# Reading a Nanobody Interface on the Ribosomal Protein bS16

## The site and the starting interface

The target is the small ribosomal subunit protein bS16 from bacteria, a component of the ribosome's small subunit. The binder is a nanobody, which meets its target through three loops, CDR1, CDR2 and CDR3, with some help from the framework between them. Every structure and every binding effect described here is computed, not measured in a laboratory.

The chemical problem is a mixed surface. The site carries many arginines, so it is strongly positive, yet between them lie greasy and aromatic side chains, small threonines and exposed stretches of backbone. A binder has to satisfy charge, cover grease and find hydrogen-bond partners, all within a small area.

Target sequence: MAVHLRLARTGRHKRPMYRVVAADSRKARDGRFLEILGIFDPLKEAGVPELKQERVLNWLRHGAQPTVTVRTLLRRAGVWKQFEAEKAAQKKASAKS

Starting nanobody sequence: QVQLQESGGGLVQPGGSLRLSCAASGRSFSDYNMSWFRQAPGKEREFVAVAHPFFNLPFYADSVQGRFTVSRDDAKNTVYLQMNSLKPEDTAVYYCAISDDDVDPLDVIYWGQGTQVTVSS

Co-folded model of the target and the binder:
């Protein structure tokens, strides 16, 4: 199963908003996704999304591929840096064993 | 009915600059992602930059970060790509693209015809 972390536009308000979701890239349709991971309001919080950080990290650890846009949002929230540090530490540990 | 027309491509020396434009017609795209992709000979089409429809959320491929700037003018239904410090590896056909949710190639609703950029001495 190929899982992507992507934006899904929501029409719940007069103002534009997005959900960050985990979705199966092969079977994704409108409103159908595996998990809602957060909300991004581009008019609030200077472009920093509200994320379920541990859920995002769990998906990333299991190989979920963020889209370019989601990766940018994860960087702004500090989650991408944390994930990359985890990978780097794990790689160094493996190389020494 | 919907058409995307890129312009501004051409031949430029390394270190030079170009500004690409993509004018959309047929409907307003002020509520959509407007993005740029490129395809070098023998390679797959790759993401370059996106101008999101909401406040100031541009993203760039690592290979162009700091050299390229994407912008949009919704009144003109147009997206721009300012390309500075051009390198031979930037040589490609540049395409504009429109999507509504994300900028994954599978999310692209409309592709432009493309404009050639050649960076060569």
């Amino acid at each position: 199963m190929a899982v992507h972390l992507r934006l899904a536009r929501t029409g719940r308000h007069k103002r534009p908003m997005y959900r960050v979701v985990a979705a199966d890239s092969r079977k994704a349709r409108d409103g159908r996704f595996l998990e809602i991971l957060g909300i991004f309001d581009p008019l609030k919080e200077a472009g920093v999304p509200e994320l379920k950080q541990e859920r995002v990290l769990n998906w990333l650890r299991h190989g979920a591929q963020p889209t370019v846009t989601v990766r940018t949002l994860l960087r702004r929230a500090g989650v991408w840096k944390q994930f990359e540090a985890e990978k780097a530490a794990q790689k160094k540990a493996s190389a020494k064993s | 009915q919907v058409q995307l027309q890129e312009s501004g491509g051409g031949l430029v020396q390394p270190g030079g600059s170009l500004r690409l434009s993509c004018a959309a017609s047929g409907r307003s795209f002020s509520d959509y992602n407007m993005s740029w992709f490129r395809q070098a000979p023998g390679k797959e089409r790759e993401f370059v930059a996106v101008a999101h429809p909401f406040f100031n959320l541009p993203f760039y491929a690592d290979s162009v970060q700091g050299r390229f700037t994407v912008s949009r003018d919704d009144a003109k239904n147009t997206v721009y790509l300012q390309m500075n410090s051009l390198k031979p590896e930037d040589t490609a056909v540049y395409y504009c693209a429109i999507s509504d949710d994300d900028v994954d190639p599978l999310d692209v609703i409309y592709w432009g015809q493309g404009t050639q950029v050649t960076v060569s001495s």

Numbering runs sequentially along each chain. In the starting model, binder D31 in CDR1 forms a salt bridge with target R9, and its backbone hydrogen-bonds to the same residue. In CDR2, H52 hydrogen-bonds to target T69, F54 lies against R9, P16, Y18 and P42, L57 covers R76, and F59 sits on V68 and T72. Framework residue F47 also touches V68. In CDR3, the side chain of D101 hydrogen-bonds to the backbone of target R9, that of D102 reaches the backbone of L7 as well as T67 and T69, and D107 forms a salt bridge with R6.

## CDR3 in front of R9

The first variant carries S28T in CDR1 and D100R in CDR3. Verdict: predicted to be stabilizing for binding, so both substitutions enter the parent. Residue 28 has no lasting target contact before or after. At 100, the aspartate only grazes target R9 and Y18, whereas the arginine lies along R9 despite the matching charge. Nearby, D101 gains contact with A8, while L57 loses R76. Perhaps the longer side chain at 100 offers more contact than the like charges cost, but the pair is not separated.

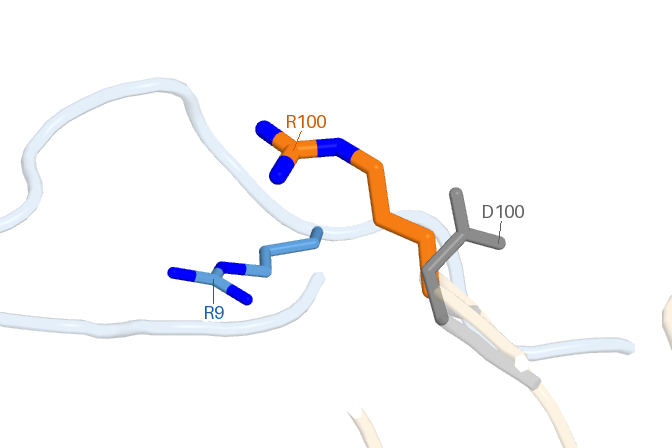
Close-up of D100R beside target R9, with the old side chain in gray, the new one in orange and the target residue in blue. Only one of the repeated predictions is pictured each time, with dashes for its possible hydrogen bonds; the text counts only contacts that most of the models share.

The next variant combines F59Y in CDR2 with D101R in CDR3. What this pair does, basically, is reduce predicted binding, and by a large margin; the parent stays. In the parent, F59 covers target F40, T69, L73 and R76, and D101 touches A8. With both changed, the model finds no arrangement it can trust, so there are no new contacts to read. A likely contributor is D101R, which replaces a negative charge with a positive one close to target R9, though F59Y may share the blame.

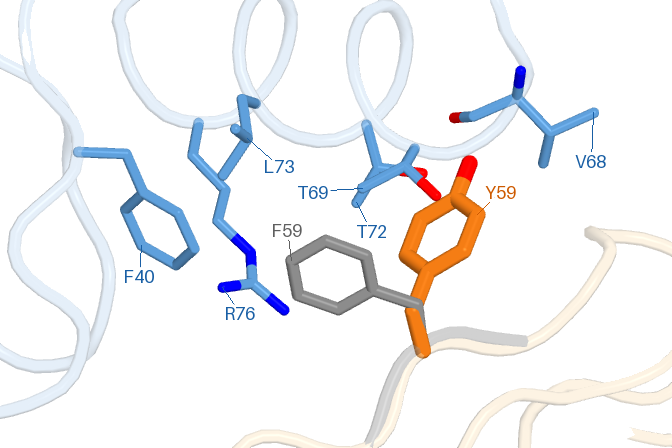
Close-up of F59Y, laid onto the parent's pose, with target residues F40, V68, T69, T72, L73 and R76.

R100H and V103I, both in CDR3, come next. Together they appear to impair binding to the target in the prediction, and the parent is kept. Before the change, R100 lies along target R9 and V103 just grazes T69. Afterward neither residue can be placed reliably. Histidine is shorter than arginine and may cover R9 less well, but V103I changes at the same time, so this remains a guess.

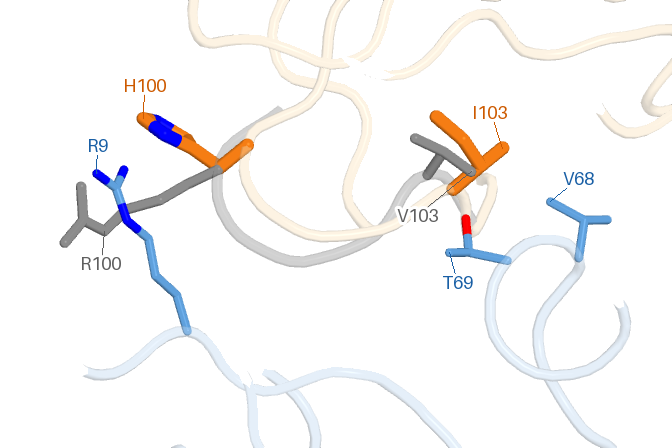
Close-up of R100H and V103I near target residues R9, V68 and T69.

## CDR2 over T69, Y18 and F40

H52F is a single substitution in the middle of CDR2. Predicted binding of the target by this binder after H52F is much improved, and F52 joins the parent. In the parent, H52 makes only slight contact with target Y18 and T69. The phenylalanine spreads over L7, Y18, F40 and T69, and binder N33 gains a hydrogen bond to Y18. The inference is simple: a greasy aromatic ring suits a patch that itself contains two aromatic residues and a leucine.

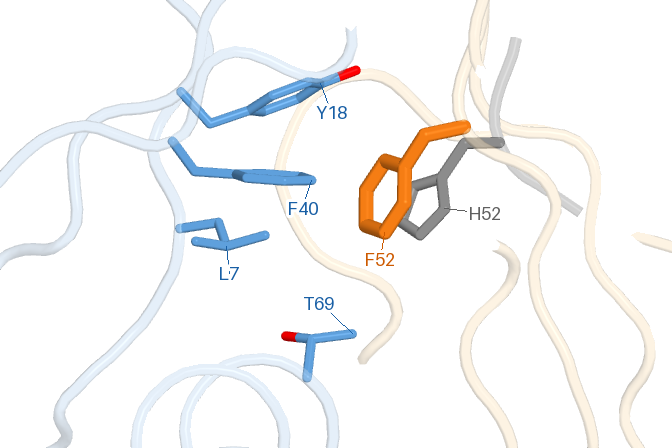
Close-up of H52F with target residues L7, Y18, F40 and T69.

The following variant changes two CDR2 phenylalanines at once, with F52V and F59R. The pair appears strongly detrimental to predicted binding, and the parent is unchanged. F52 has the four contacts just described, and F59 covers target F40, T69, T72, L73 and R76. After the change the model offers no dependable placement for either residue. Valine is much smaller than phenylalanine, and arginine brings positive charge toward R76, so both substitutions plausibly hurt. Their shares cannot be told apart.

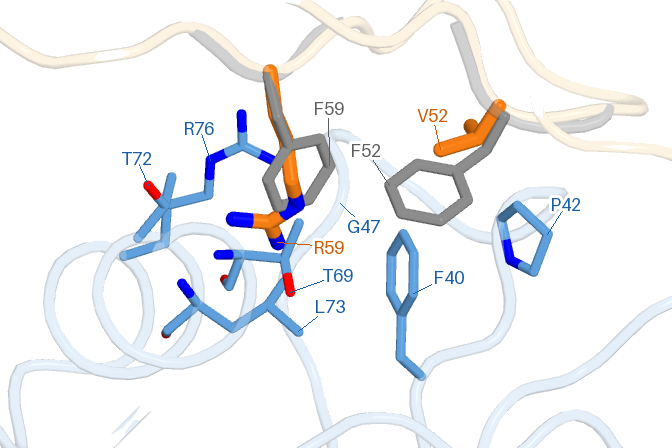
Close-up of F59R and F52V, laid onto the parent's pose, with target residues F40, P42, G47, T69, T72, L73 and R76.

Now position 59 changes alone, to leucine: F59L. Verdict: predicted to be destabilizing for binding, so F59 stays in the parent. L59 still rests on target T69, T72 and L73, but contact with F40 and R76 disappears. Leucine is greasy too, which suggests that grease alone is not enough here and that the larger, aromatic side chain is worth keeping.

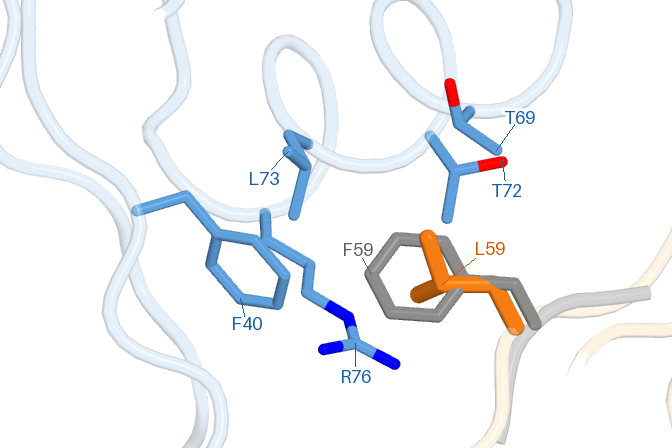
Close-up of F59L with target residues F40, T69, T72, L73 and R76.

## The aspartates facing the target's arginines and backbone

D31N in CDR1 is paired with D107F at the far end of CDR3. What they do together, basically, is reduce predicted binding, and the parent stands. N31 keeps the backbone hydrogen bond to target R9 and adds a side-chain one, but the salt bridge is gone. D107 gives up its salt bridge with R6, and F107 instead lies against R6 and A28. Elsewhere, V103 gains T69, the backbone of L106 hydrogen-bonds to R29, and F55 loses P42. Both substitutions remove a negative charge that faces an arginine, the likeliest common cause.

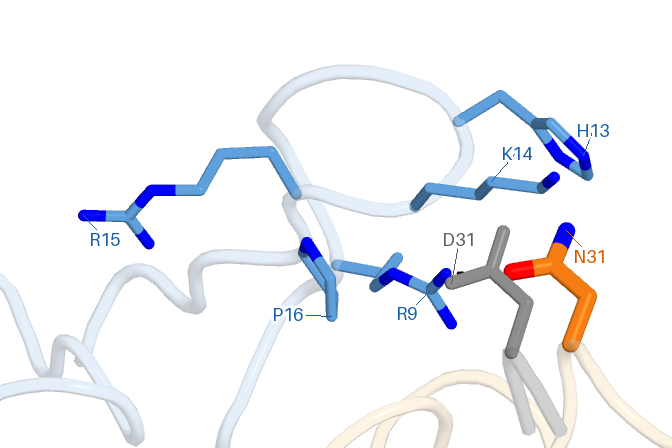
Close-up of D31N with target residues R9, H13, K14, R15 and P16.

D101Y and D102N alter neighboring aspartates in CDR3. The pair appears to impair binding to the target severely, as modelled, and neither is adopted. In the parent, D101 touches target A8 and its side chain hydrogen-bonds to the backbone of R9. D102 touches L7 and T67, and its side chain bonds to the backbone of L7 and to T67 and T69. None of this can be located with confidence in the variant. Asparagine is close to aspartate in size but uncharged, so lost charge may matter at 102; D101Y clouds the reading.

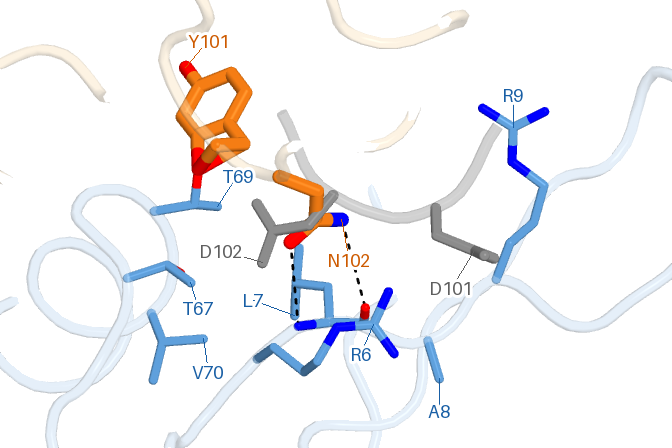
Close-up of D102N and D101Y with target residues R6, L7, A8, R9, T67, T69 and V70.

## The tip and flanks of CDR2

F55G strips the side chain from a residue at the tip of CDR2. Predicted binding of the target by this binder after F55G deteriorates, and F55 remains. The phenylalanine rests on target P42, while the glycine has no lasting contact. The salt bridge between binder D31 and target R9 is also lost. The contacts alone cannot say which of these losses matters more.

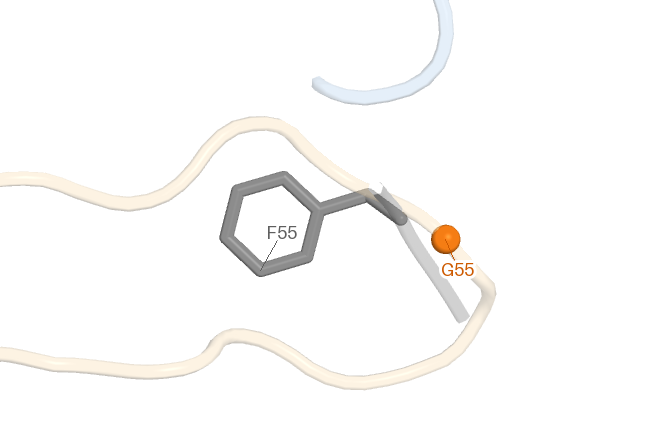
Close-up of F55G, with the old binder laid onto the new pose and no target residue close enough to be drawn.

L57R changes the side of CDR2 that faces target R76. The substitution appears detrimental to predicted binding, and the parent keeps L57. The leucine covers R76, while the arginine turns up against A46 instead. A probable reason is charge: another positive side chain has little to gain on a surface already crowded with arginines.

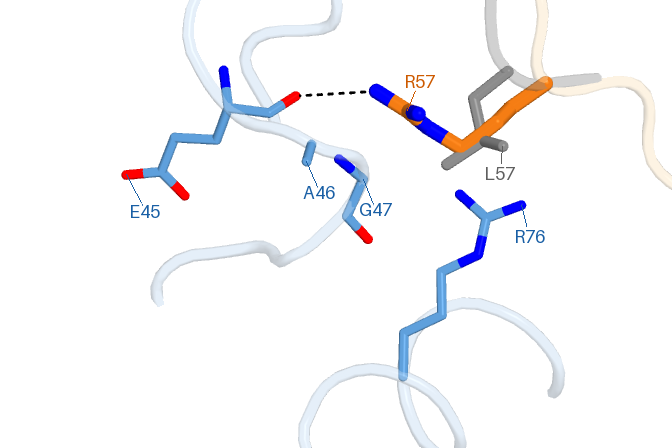
Close-up of L57R with target residues E45, A46, G47 and R76.

The same position is then given an aromatic side chain, L57F. Verdict: predicted to be neutral for binding, so the parent is not replaced. F57 leaves R76 and rests on A46, the same shift seen with arginine, while V103 gains contact with T69. Since the shift is shared but the outcome is not, the added charge of L57R looks like the more telling difference. Position 57 seems to accept a greasy side chain of either shape.

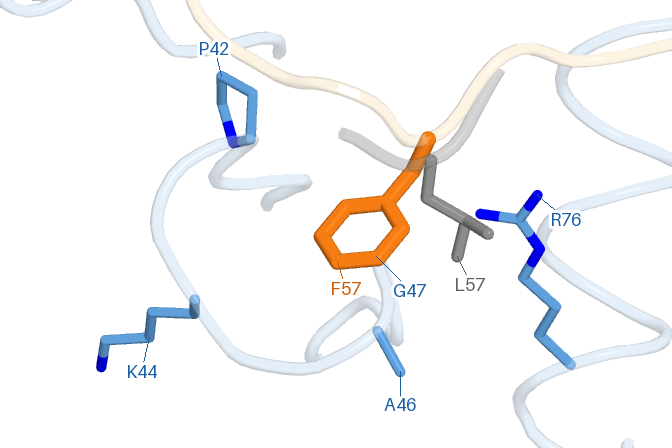
Close-up of L57F with target residues P42, K44, A46, G47 and R76.

V50Y enlarges a small residue at the start of CDR2. What it does, basically, is reduce predicted binding, and sharply; V50 is retained. V50 only skims target T69, and Y50 makes fuller contact with it. That gain comes alongside the loss of the D31 salt bridge with R9 and of R100's contact with R9. Tyrosine is far bulkier than valine, so it may push neighboring parts of the binder out of place.

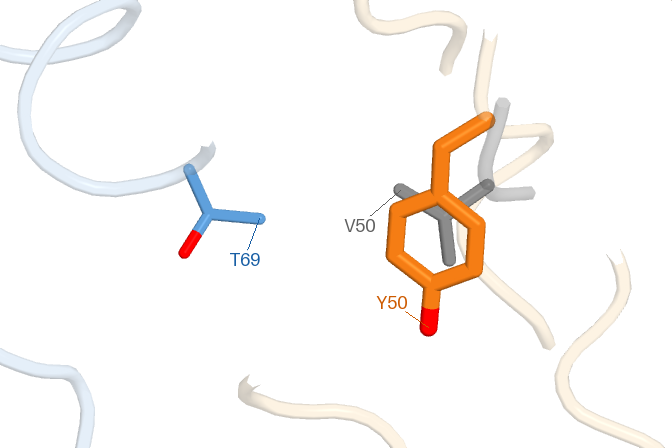
Close-up of V50Y with target residue T69.

A triple variant follows: N56G and P58T in CDR2, with L106S in CDR3. Together they appear to improve binding to the target in the prediction, and all three enter the parent. None is a major contact. Residue 56 has no lasting contact either way, 58 grazes target R76 in both forms, and 106 gives up a faint touch on R29. Around them, F55 gains R15 and P16, and L57 gains F40, while N33 loses its hydrogen bond to Y18 and F59 loses F40 and R76. These mixed changes do not clearly explain the gain, and no single substitution can claim it.

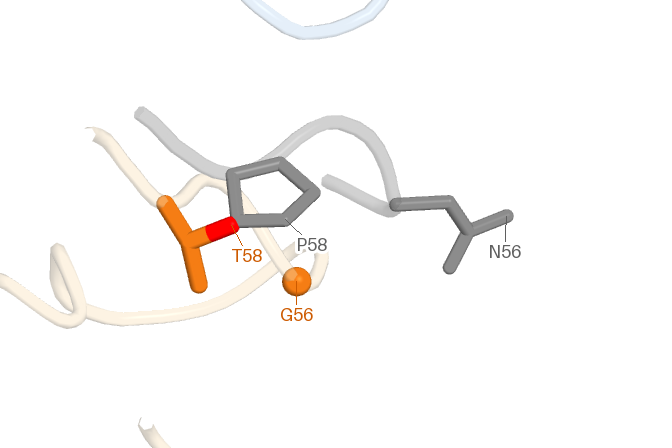
Close-up of P58T and N56G, with no target residue close enough to be drawn.

## CDR1 and CDR2 around P16 and P42

F54G and F59L both shrink CDR2 phenylalanines. Predicted binding of the target by this binder after the two changes deteriorates, and neither is kept. F54 lies against target K14 and P16, whereas G54 only brushes L43. At 59, leucine keeps T69 and T72 but loses L73. F52 trades T69 for F40, P53 reaches P16, N33 regains its bond to Y18, and D31 loses both its hydrogen bond to H13 and its contact there. Less aromatic surface is a reasonable explanation, in line with F59L alone, though the effect of F54G is not isolated.

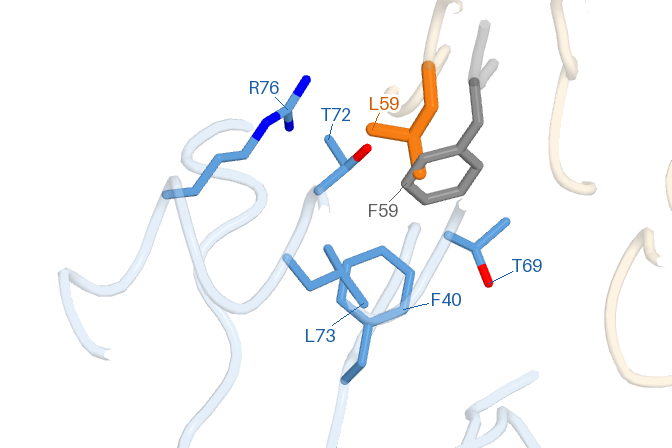
Close-up of F59L with target residues F40, T69, T72, L73 and R76.

D31E in CDR1 is joined by F55L in CDR2. The pair appears inconsequential for predicted binding, and the parent carries on unchanged. E31 keeps the backbone hydrogen bond to target R9 and both interactions with H13, but its salt bridge with R9 is no longer seen. L55 keeps P16, P42 and L43 and loses R15. Each substitution preserves the character of the original, negative at 31 and greasy at 55, which may be why little changes.

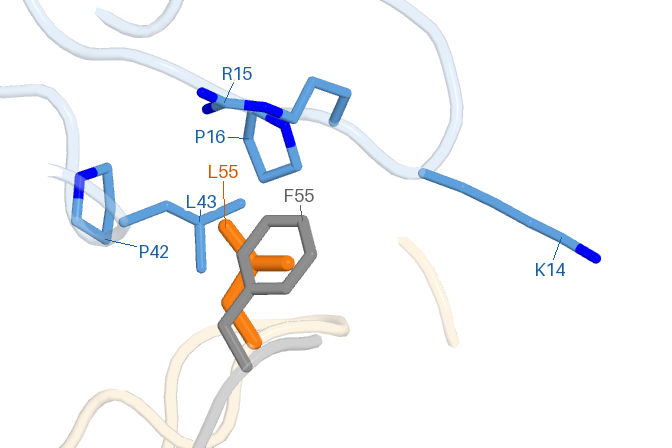
Close-up of F55L with target residues K14, R15, P16, P42 and L43.

## CDR3 and CDR2 acting together

L57Y in CDR2 is combined with D102Y in CDR3. Verdict: predicted to be strongly destabilizing for binding, so the parent holds. L57 now covers target F40 and P42. D102 touches R6, L7, T67 and T69, and its side chain hydrogen-bonds to the backbone of L7 and to both threonines. The model cannot settle either tyrosine. At 102, a bulky, uncharged ring replaces a compact acid, a plausible source of trouble, but L57Y is not tested separately.

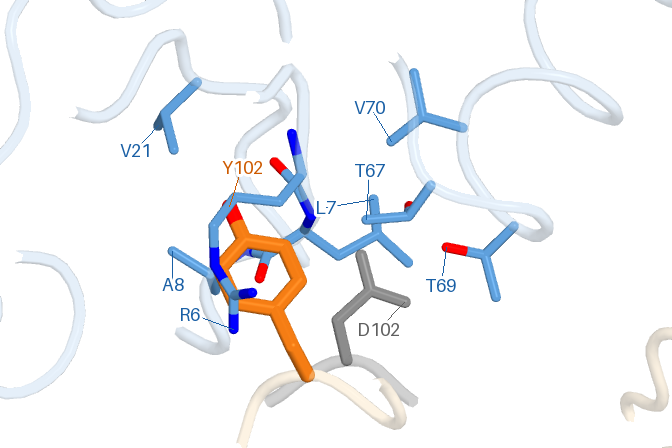
Close-up of D102Y, laid onto the parent's pose, with target residues R6, L7, A8, V21, T67, T69 and V70.

D101E and D102G return to the adjacent acids. What this pair does, basically, is reduce predicted binding by a wide margin, and both aspartates stay. The parent's D101 touches target A8 and bonds to the backbone of R9, and D102 holds the set of contacts just listed. No reliable placement emerges for either new residue. Glycine has no side chain with which to replace D102's hydrogen bonds. Glutamate keeps the charge but is longer, and whether that matters cannot be judged from this pair.

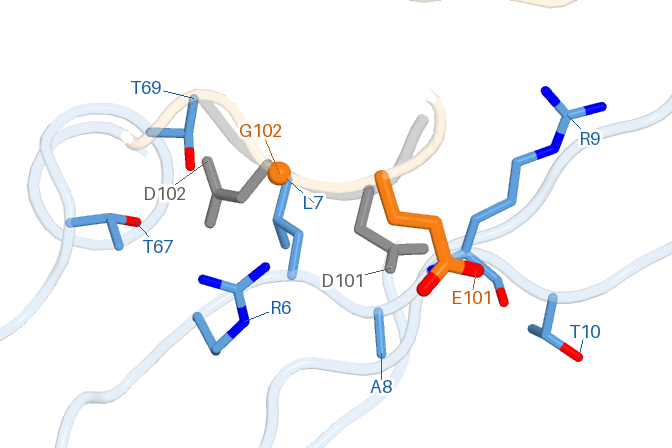
Close-up of D101E and D102G, laid onto the parent's pose, with target residues R6, L7, A8, R9, T10, T67 and T69.

The next variant spans both loops: F52N and F54R in CDR2, plus D102G in CDR3. Together they appear to impair binding to the target drastically, by the model's estimate, and none is adopted. F52 covers target L7, Y18 and T69, F54 lies on K14 and P16, and D102 has its usual network. All three positions lose a dependable pose. The variant removes two aromatic rings and an acid and adds a positive charge, so several causes are plausible and none is isolated.

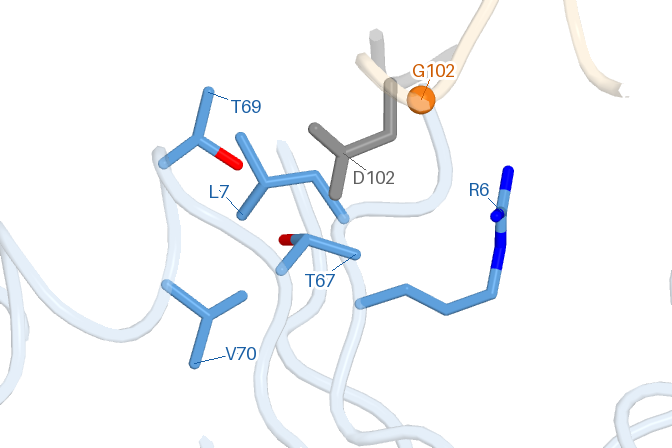
Close-up of D102G, laid onto the parent's pose, with target residues R6, L7, T67, T69 and V70.

F55K at the CDR2 tip is paired with V103A in CDR3. Predicted binding of the target by this binder after the two changes is improved, and both enter the parent. F55 touches target R15, P16, P42 and L43, while K55 has no lasting contact. V103 merely grazes T69, and A103 does not hold on to it. Meanwhile F54 gains Y18, P42 and L43 and gives up K14, D31 loses its contact with H13, and D102 loses its contact with T69 but keeps the hydrogen bond. F54's move onto greasier surface may help, though the contacts do not show which substitution is responsible.

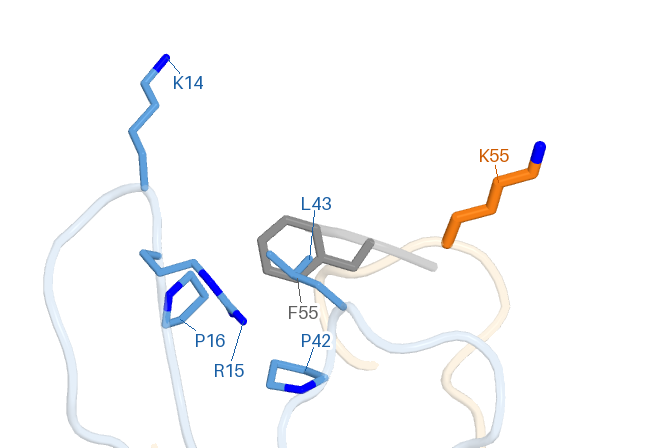
Close-up of F55K with target residues K14, R15, P16, P42 and L43.

This last parent is the overall best, and its predicted binding is far better than that of the starting design. It carries S28T, H52F, F55K, N56G, P58T, D100R, V103A and L106S.

Final nanobody sequence: QVQLQESGGGLVQPGGSLRLSCAASGRTFSDYNMSWFRQAPGKEREFVAVAFPFKGLTFYADSVQGRFTVSRDDAKNTVYLQMNSLKPEDTAVYYCAISRDDADPSDVIYWGQGTQVTVSS

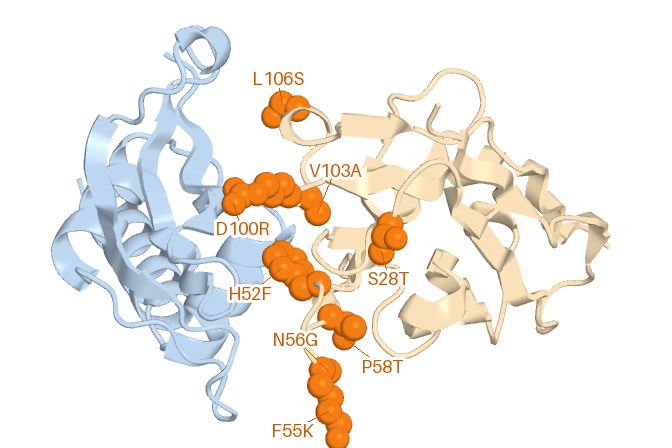
The whole final complex, with the target in pale blue, the binder in pale orange and the side chains that differ from the start as orange spheres.

## What this target wants from a binder

The predictions favor an aromatic center in CDR2. Phenylalanine at 52 has the clearest support, since H52F alone brings a large gain by covering target L7, Y18 and T69. Phenylalanine also suits 59, where leucine alone is worse. It is probably right at 54 too, though that position changes only in combinations. Position 57 wants a greasy, uncharged side chain: leucine and phenylalanine are comparable, and arginine is worse. Position 50 should stay small.

Around this center, the predictions favor acids. D101 and D102 hydrogen-bond to the target's backbone, and D102 also to T67 and T69. Every combination that alters them is far worse, although neither is ever changed alone. A negative charge at 31, facing R9, and at 107, facing R6, also looks valuable; glutamate at 31 appears tolerable.

The main things to avoid are shrinking the aromatic residues, removing the acids and adding positive charge where the binder meets the target's arginines. That last rule has limits. R100 lies along target R9 in the best design, and K55 is accepted at the loop tip, where glycine is worse and leucine seems harmless. Both arrived with partners, so their own contributions remain open, as do those of the small changes at 28, 56, 58, 103 and 106.